# Reading a minibinder interface, mutation by mutation

Our target is leucyl aminopeptidase from Hyphomicrobiales, possibly a single domain of it.

Target sequence: MAESILPQRQTPKLIVVAAFDRDEEGSLQAVYGPAEQQSEERAIRTAKALAGKHAGAIAWSREANPSIGEYGEPKTLFIGGDVPDME

Starting minibinder sequence: SAEAKLRLALRYVRRYEETFRRDPNAYRYIGFLVVLHGRAAEYSEEELRRLLEAFRREMEEHRRRRARQ

Modelled complex:
Amino acid sequence: MAESILPQRQTPKLIVVAAFDRDEEGSLQAVYGPAEQQSEERAIRTAKALAGKHAGAIAWSREANPSIGEYGEPKTLFIGGDVPDME
Amino acid sequence: SAEAKLRLALRYVRRYEETFRRDPNAYRYIGFLVVLHGRAAEYSEEELRRLLEAFRREMEEHRRRRARQ
């Protein structure tokens, strides 16, 4: 069997953090990010710190499979404070 | 080329940015597109096109659901 099919690219994971503050009408507006993070653990840590400074923060991730052009299900890693309705 | 890939990704981001920024329920989809745009150099042009077309389809389906409600 040929070894030419190895190594193969891993399915990349897109890991994002955002933070929000309220405007004069009380609506949430993005004031940080969305910004990519290097790991889910770092994203959680960053979002926790942002939630202490802003009205709310969220970290989430999603697999992306460029070989077949598909995305995985979104995964919420952390929600703190007031964030937009993600449902 | 890498430049062409970045222009394609930016076109998608601009097309949907205002709509999704004003709709808090859709904001997370803009976040994924922005991250994907930042990684365009890691993908071939064909791979990037596939991902951006899949994203476009998902966003249009999302808009249709909201329009029905």
């Amino acid at each position: 069997m040929a070894e030419s099919i190895l190594p193969q690219r891993q399915t990349p994971k897109l890991i994002v953090v955002a933070a929000f503050d309220r405007d004069e009408e009380g609506s949430l507006q993005a004031v940080y990010g969305p910004a990519e993070q290097q790991s889910e653990e770092r994203a959680i840590r960053t979002a926790k710190a942002l939630a202490g400074k802003h009205a709310g923060a969220i970290a989430w991730s999603r697999e992306a499979n460029p070989s077949i052009g598909e995305y995985g299900e979104p995964k919420t890693l952390f929600i703190g404070g007031d964030v937009p309705d993600m449902e | 080329s890498a430049e062409a890939k970045l222009r394609l990704a930016l076109r998608y981001v601009r097309r949907y940015e205002e709509t999704f920024r004003r709709d808090p329920n859709a904001y997370r989809y803009i976040g994924f597109l922005v991250v994907l745009h930042g990684r365009a150099a890691e993908y071939s042009e064909e791979e990037l096109r596939r991902l951006l077309e899949a994203f476009r389809r998902e966003m249009e389906e999302h808009r249709r659901r909201r329009a029905r409600q």

Every structure and binding effect we discuss is computed, and none is measured.

## Trial 1: E47I

We begin with E47I, in the binder's third helix, and it is predicted to weaken binding. A negative charge gives way to a branched hydrocarbon. Neither design can be placed reliably on the target, so contacts cannot tell us why. The start remains the running best.

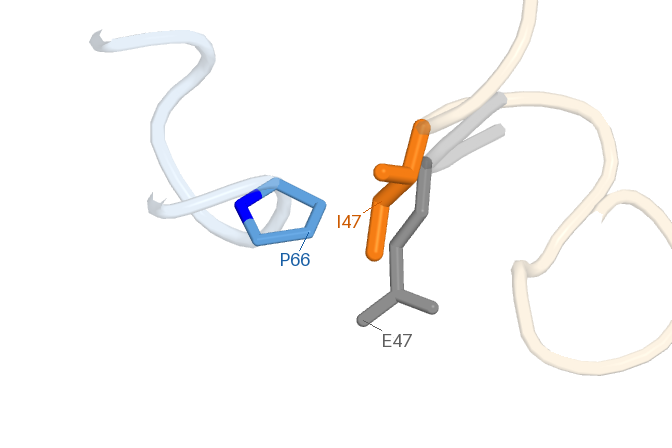
E47I near target Pro66, with the old binder superposed on the new pose; in close-ups, the old side chain is gray, the new one orange and target residues blue. Throughout, dashed lines are the polar contacts of just the one model drawn; the discussion ignores those that don't recur across predictions.

## Trial 2: Y29W/F32W/L51M

Next comes Y29W/F32W/L51M, whose predicted effect is negative. Two rings in helix 2 grow larger, and a leucine in helix 3 becomes a more flexible methionine. We still have no trustworthy complex to interpret, and we keep the start.

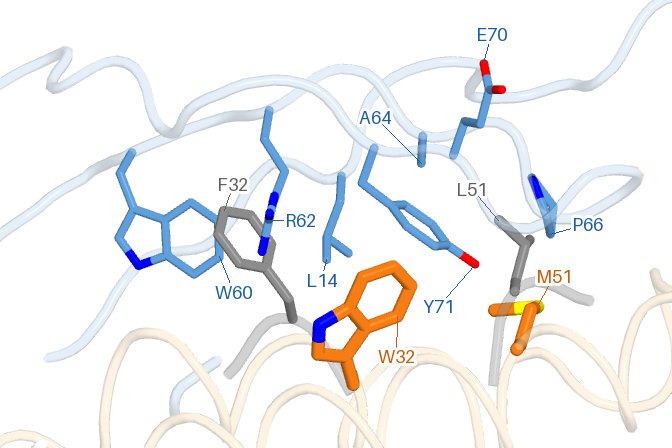
F32W and L51M, with target residues including Leu14, Trp60, Pro66 and Tyr71.

## Trial 3: F32M

F32M, in helix 2, is predicted to strengthen binding greatly. The binder now takes a definite position, with its Met32 against the target's Leu14, Arg62 and Tyr71, all on strands. Methionine is nonpolar like phenylalanine, but slender and flexible, so it plausibly fits where a rigid ring is awkward. We carry F32M forward.

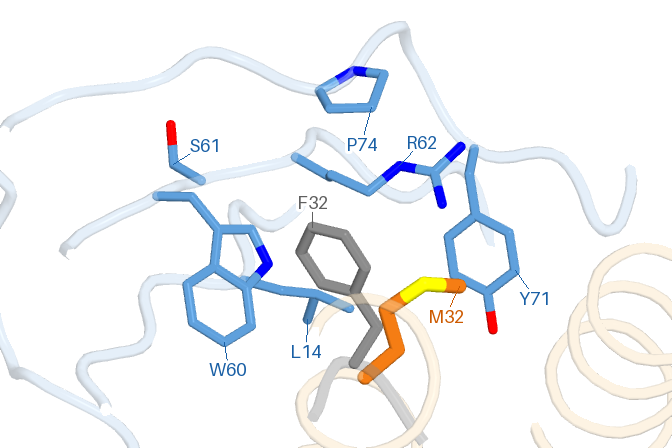
F32M among target residues including Leu14, Trp60, Arg62 and Tyr71.

## Trial 4: F20L/M32Y/A54Y

F20L/M32Y/A54Y, one mutation in each helix, is expected to hurt badly. In the running best, binder Phe20 lies on target Ala30 and Pro34, while binder Met32 and Ala54 both meet target Tyr71. The variant has no dependable placement. The new tyrosines may crowd that surface, though we cannot separate the three effects.

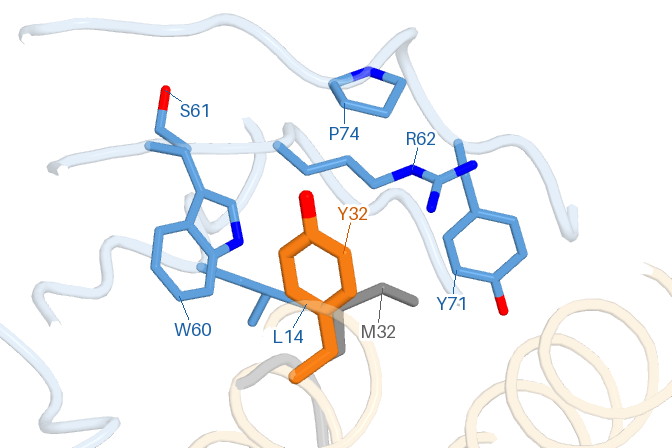
M32Y, with target Leu14, Trp60, Arg62 and Tyr71.

## Trial 5: F20Y/Y27V/I30Y

With F20Y/Y27V/I30Y, predicted affinity is much higher. Binder Tyr20, in helix 1, keeps target Ala30 and Pro34, and binder Tyr30, in helix 2, meets that proline as isoleucine did. The smaller Val27 retains target Phe20 and Trp60, trading Ile58 and Pro84 for Met86. Elsewhere, binder Met32 gains target Val16 and binder Arg39 gains target Leu14, although binder Arg50 loses a hydrogen bond to the target's Ser67 backbone.

Aromatic rings often stack well on proline, and less bulk at position 27 may let helix 2 settle. The credit belongs to the set, which becomes the running best.

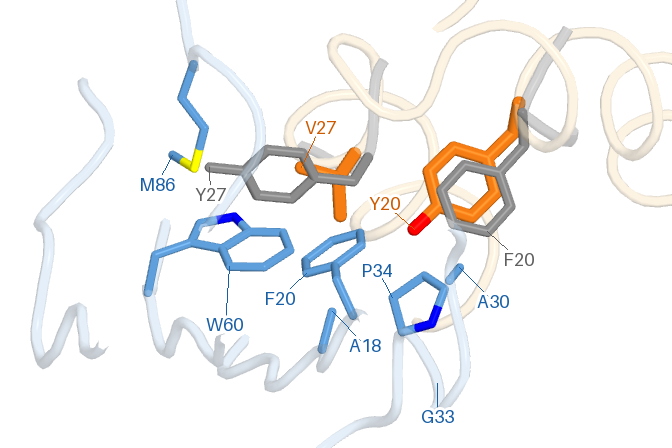
Y27V and F20Y, with target Phe20, Ala30, Pro34, Trp60 and Met86.

## Trial 6: M32L

Now take M32L, which is predicted to be tolerated, with binding about unchanged. Binder Met32 at this stage touches target Leu14, Val16, Trp60 and Arg62, whereas leucine touches Arg62 and Tyr71. Binder Arg50 regains its bond to target Ser67, while binder Leu51 leaves target Ala64. Apparently another nonpolar chain of similar size can serve. We keep methionine.

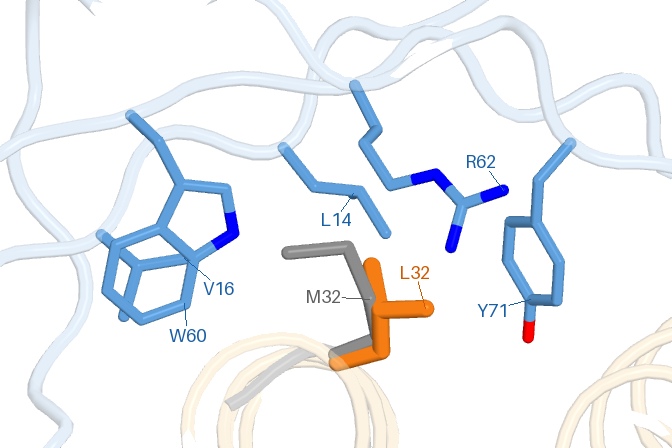
M32L beside target Leu14, Val16, Trp60, Arg62 and Tyr71.

## Trial 7: N25V/F55A/R66H

N25V/F55A/R66H is predicted to be advantageous. In the loop before helix 2, binder Asn25 gives up a hydrogen bond to the target's Asp85 backbone, and valine only grazes Pro84 and Asp85. In helix 3, Ala55 sits against target Tyr71, which phenylalanine merely brushed. His66 rests on target Asp85 and Glu87 and hydrogen bonds to the Glu87 backbone, where arginine hardly reached Asp85.

Binder Pro24 also gains target Leu28 and Gln29, and binder Arg50 bonds to target Ser67, while binder Met32 loses target Val16. Perhaps helix 3 seats more closely. All three mutations join the running best.

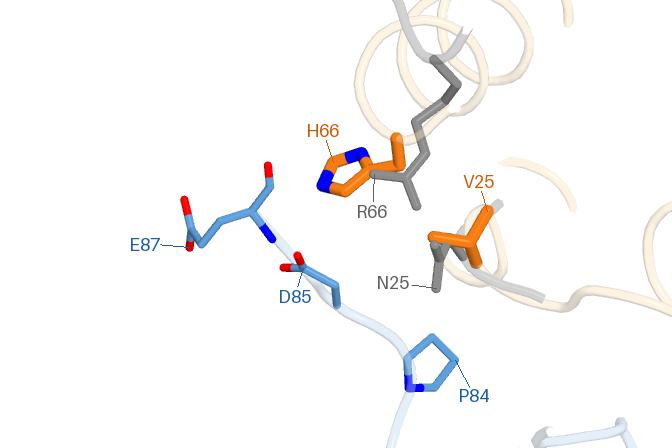
N25V and R66H, with target Pro84, Asp85 and Glu87.

## Trial 8: V25N/M32R/V35H

For V25N/M32R/V35H, the predicted effect is strongly negative, and no reliable complex emerges. Beforehand, binder Val25 makes only glancing contact, Met32 lies among target Leu14, Trp60, Arg62 and Tyr71, and binder Val35 covers target Leu14, Val16 and Glu36. Polar replacements on helix 2 probably suit this largely nonpolar patch poorly, especially with a positive charge beside target Arg62.

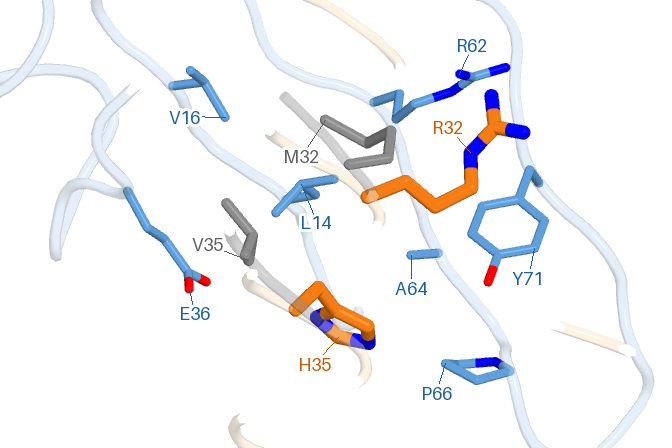
M32R and V35H, with target Leu14, Val16, Glu36, Arg62 and Tyr71.

## Trial 9: P24L/M32K/L52I

P24L/M32K/L52I is predicted to be severely damaging. It replaces a loop proline that touches target Phe20, Leu28, Gln29 and Pro84, the methionine beside target Arg62, and a helix 3 leucine that skims target Tyr71. The binder's position becomes uncertain. A looser loop or lysine's charge could each contribute.

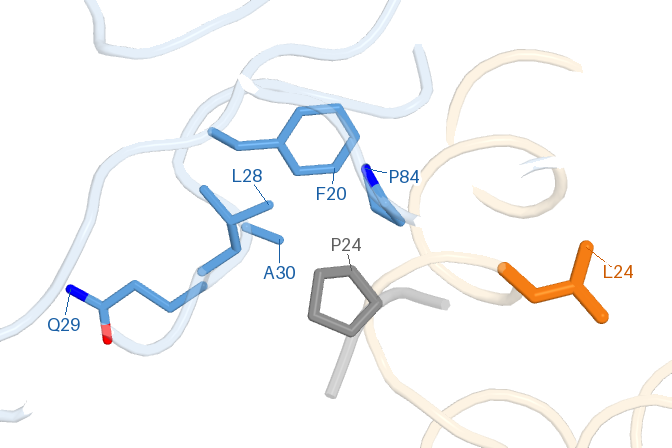
P24L, with the variant superposed on the earlier pose, near target Phe20, Leu28, Gln29 and Pro84.

## Trial 10: V25S

V25S leaves predicted affinity about the same. Like valine, serine only brushes target Pro84 and Asp85, and it adds a faint touch on Met86. Binder Pro24 loses target Leu28, Gln29 and Pro84, while binder Arg50 leans onto target Ser67. Loop position 25 seems peripheral enough to accept a small polar group. Valine stays.

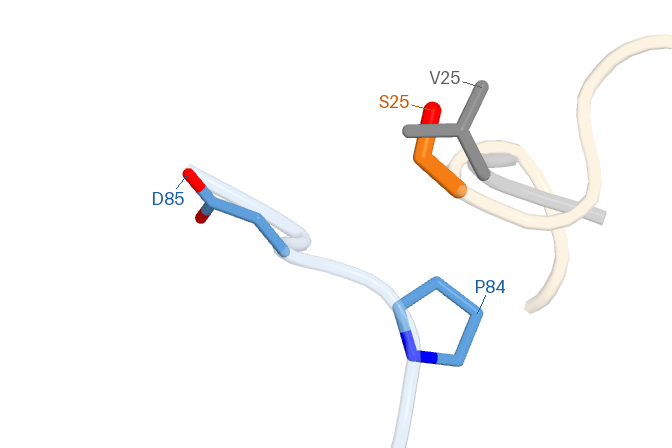
V25S beside target Pro84 and Asp85.

## Trial 11: R28I/A55I/E61R

R28I/A55I/E61R is predicted to weaken binding sharply. Binder Arg28, in helix 2, lies along target Trp60, Pro74 and Met86 and hydrogen bonds to the Met86 backbone. Isoleucine keeps those neighbors but cannot make the bond. In helix 3, position 55 still meets target Tyr71, and position 61 has no lasting contact either way. Binder Pro24 also loses target Gln29. The missing bond is a reasonable suspect, but so is the extra bulk at 55.

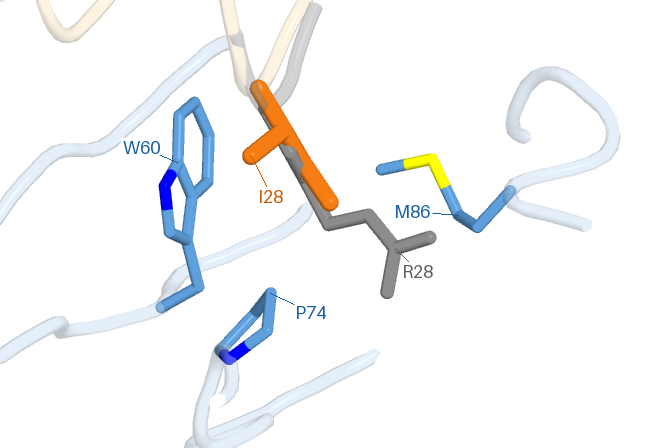
R28I with target Trp60, Pro74 and Met86.

## Trial 12: R50I

With R50I, in helix 3, predicted affinity is far lower. Binder Arg50 hydrogen bonds to the backbone of target Pro66 and Ser67 and rests against Gly69. Isoleucine only touches Pro66. Binder Tyr43 also loses that proline, and binder Pro24 loses target Leu28 and Gln29. We can infer that this target loop favors a long hydrogen bond donor, a role no hydrocarbon can fill.

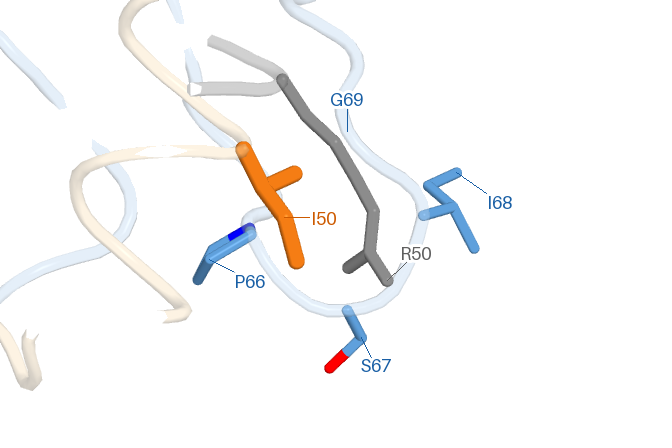
R50I beside target Pro66, Ser67, Ile68 and Gly69.

## Trial 13: R28F/L51A/L52Y

R28F/L51A/L52Y is expected to hurt a great deal. Binder Phe28 meets target Ile58, Trp60, Pro84 and Met86, without arginine's hydrogen bond. Binder Leu51 had covered target Pro66, Gly69 and Tyr71, its backbone bonding to that tyrosine; alanine scarcely reaches Tyr71. Binder Tyr52 loses even leucine's light contact, and the binder's Tyr20, Pro24 and Met32 lose some packing too. A new contact from binder Glu47 to target Ser67 apparently cannot offset such widespread losses.

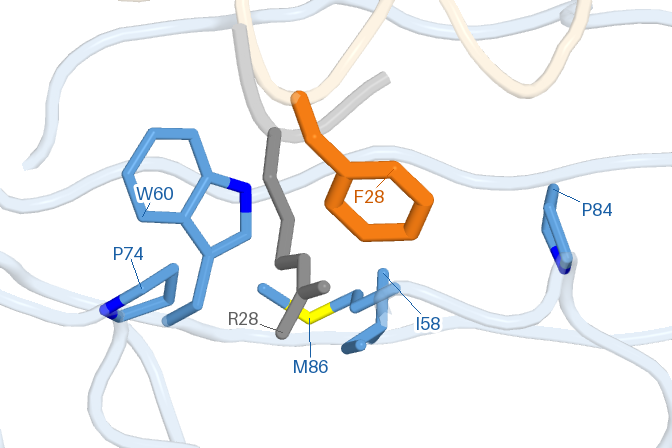
R28F with target Ile58, Trp60, Pro74, Pro84 and Met86.

## Trial 14: P24Y

The predicted effect of P24Y is strongly negative. The binder's loop proline nestles among target Phe20, Leu28, Gln29 and Pro84, whereas tyrosine just grazes Pro84. Notice that helix 2 suffers too: Arg28 loses its bond to target Met86, Val35 leaves target Val16, and Arg39 leaves target Leu14. Proline's compact, rigid ring may shape the loop that positions this helix.

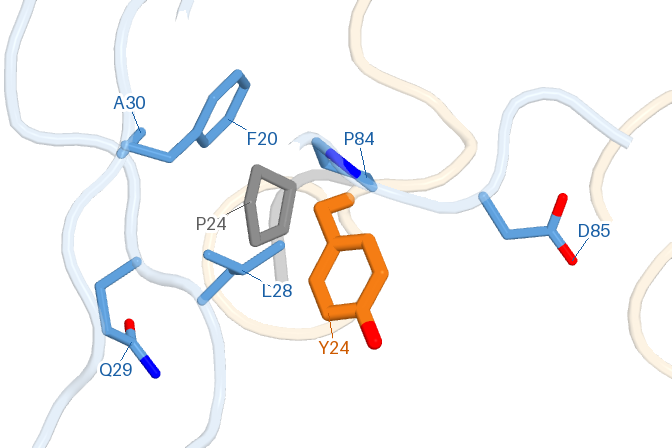
P24Y near target Phe20, Leu28, Gln29 and Pro84.

## Trial 15: M32F

M32F restores the starting residue and is predicted to be very damaging. Like methionine, the ring touches target Leu14, Trp60 and Arg62, but it exchanges Tyr71 for Val16 and Ser61. Meanwhile, binder Pro24 comes away from target Phe20, Leu28 and Gln29. The ring finds plenty of neighbors, then, but perhaps only by shifting the rest of the binder.

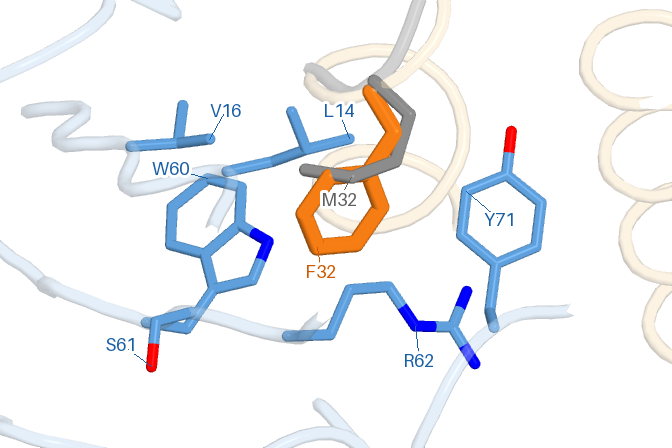
M32F among target Leu14, Val16, Trp60, Ser61, Arg62 and Tyr71.

## Trial 16: Y20H/R28H/V35M

Predicted affinity is much lower with Y20H/R28H/V35M. In the running best, Tyr20 covers target Ala30 and Pro34, Arg28 bonds to target Met86, and Val35 meets target Leu14, Val16 and Glu36. The variant cannot be placed with confidence. Histidine may be too short to replace arginine, but we cannot assign the loss to one mutation.

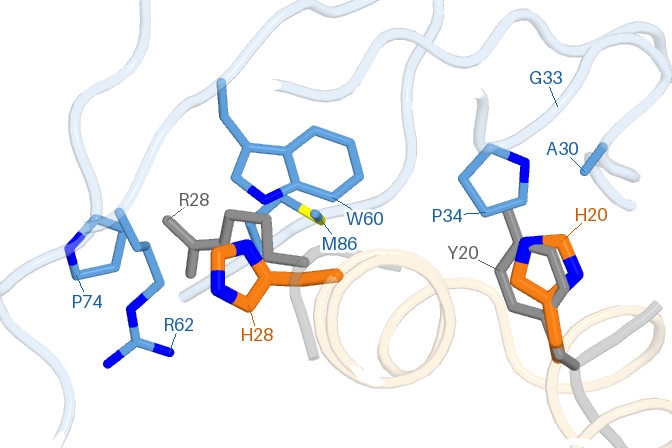
R28H and Y20H, with target Ala30, Pro34, Trp60, Pro74 and Met86.

## Trial 17: M32Y

M32Y on its own is predicted to weaken binding greatly. Tyrosine keeps target Leu14, Trp60 and Arg62 and even adds a hydrogen bond to Trp60. However, it loses Tyr71, and binder Arg39 loses target Leu14. Taken with phenylalanine and leucine, this suggests that ring shape is the difficulty, and a new hydrogen bond does not make up for it.

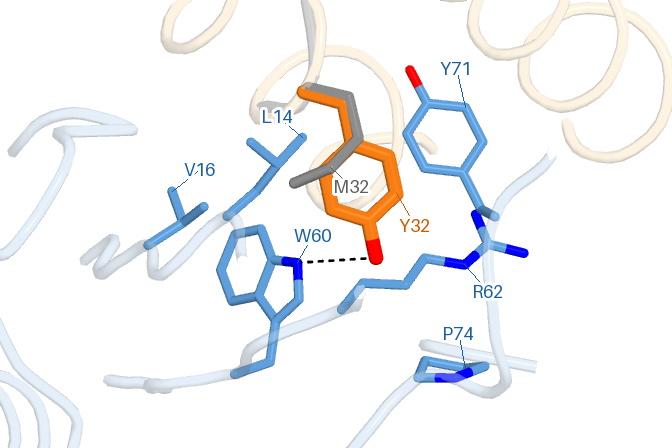
M32Y with target Leu14, Val16, Trp60, Arg62 and Tyr71.

## Trial 18: R28L

R28L is expected to hurt severely. Leucine keeps target Trp60 and Met86 and adds Val16 and Ile58, but loses Pro74 and the bond to the Met86 backbone. Its neighbors rearrange: binder Val27 trades target Trp60 for Ala30 and Pro34, binder Tyr29 picks up that tryptophan, and binder Val35 loses target Val16. With position 28 isolated, we have better grounds to think that arginine's polar tip matters.

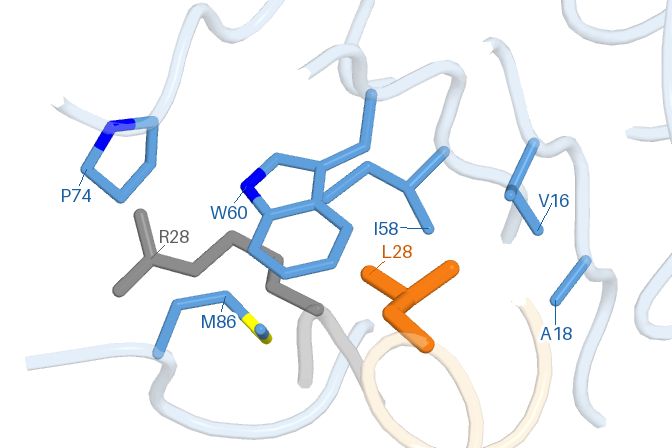
R28L among target Val16, Ile58, Trp60, Pro74 and Met86.

## Trial 19: E47D/L51I/E58R

E47D/L51I/E58R, all in helix 3, is predicted to be highly damaging. In the running best, Glu47 forms a salt bridge with target Arg9, Glu58 forms one with target Arg62, and Leu51 lies over target Pro66, Gly69 and Tyr71. The variant has no well-defined placement. Shortening one acid, reversing the other's charge and moving leucine's branch toward the backbone could each disturb this face.

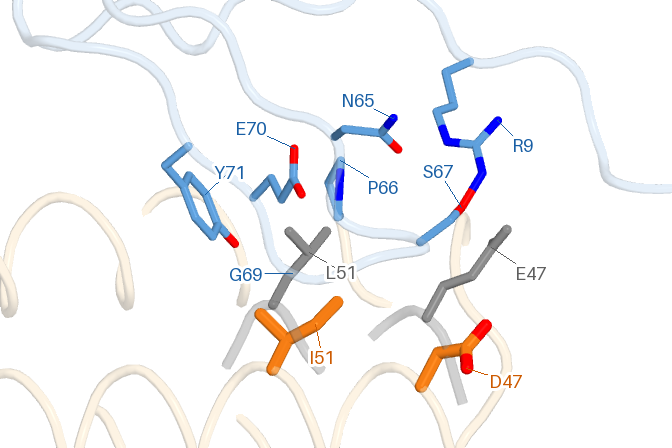
L51I and E47D, with target Arg9, Pro66, Gly69 and Tyr71.

## What this target wants

The best design overall comes from trial 7. It carries F20Y/N25V/Y27V/I30Y/F32M/F55A/R66H, with a confidently modelled interface and far higher predicted affinity than the start.

Final sequence: SAEAKLRLALRYVRRYEETYRRDPVAVRYYGMLVVLHGRAAEYSEEELRRLLEAARREMEEHRRRHARQ

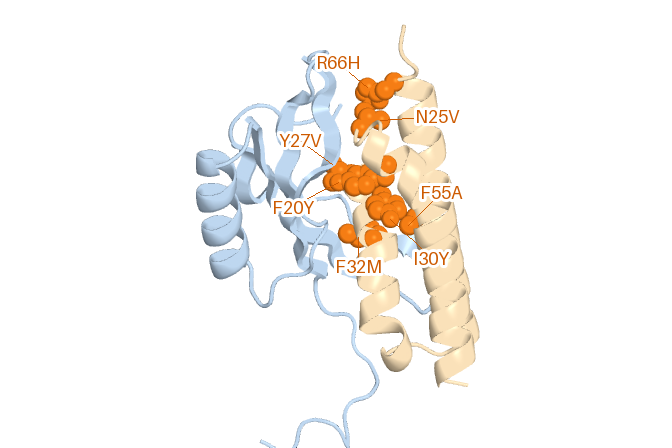
The whole final complex, with the target pale blue, the binder pale orange and side chains that differ from the start as orange spheres.

So what do the predictions favor? At binder position 32, they favor methionine or leucine against the target's strands around Leu14, Trp60, Arg62 and Tyr71. They also favor arginines at binder positions 28 and 50, reaching the backbone of target loops, and proline at 24. Single mutations support each of these choices, while position 25 accepts valine or serine.

The rest we infer from grouped mutations and modelled contacts. Binder Tyr20 and Tyr30 meet target Pro34, and valines at 27 and 35 cover nonpolar strand residues. Binder Leu51 and alanines at 54 and 55 accommodate target Tyr71. The binder's Arg39, Glu47 and Glu58 pair with the target's Glu36, Arg9 and Arg62, respectively, and binder His66 reaches the end of the target chain.

The predictions argue against aromatic rings at binder position 32, tyrosine at 24 and hydrocarbons at 28 or 50. More tentatively, they disfavor positive charge at 32 or 58 and trimming Leu51. What they favor is snug nonpolar packing, with long polar side chains wherever the target offers backbone or charge.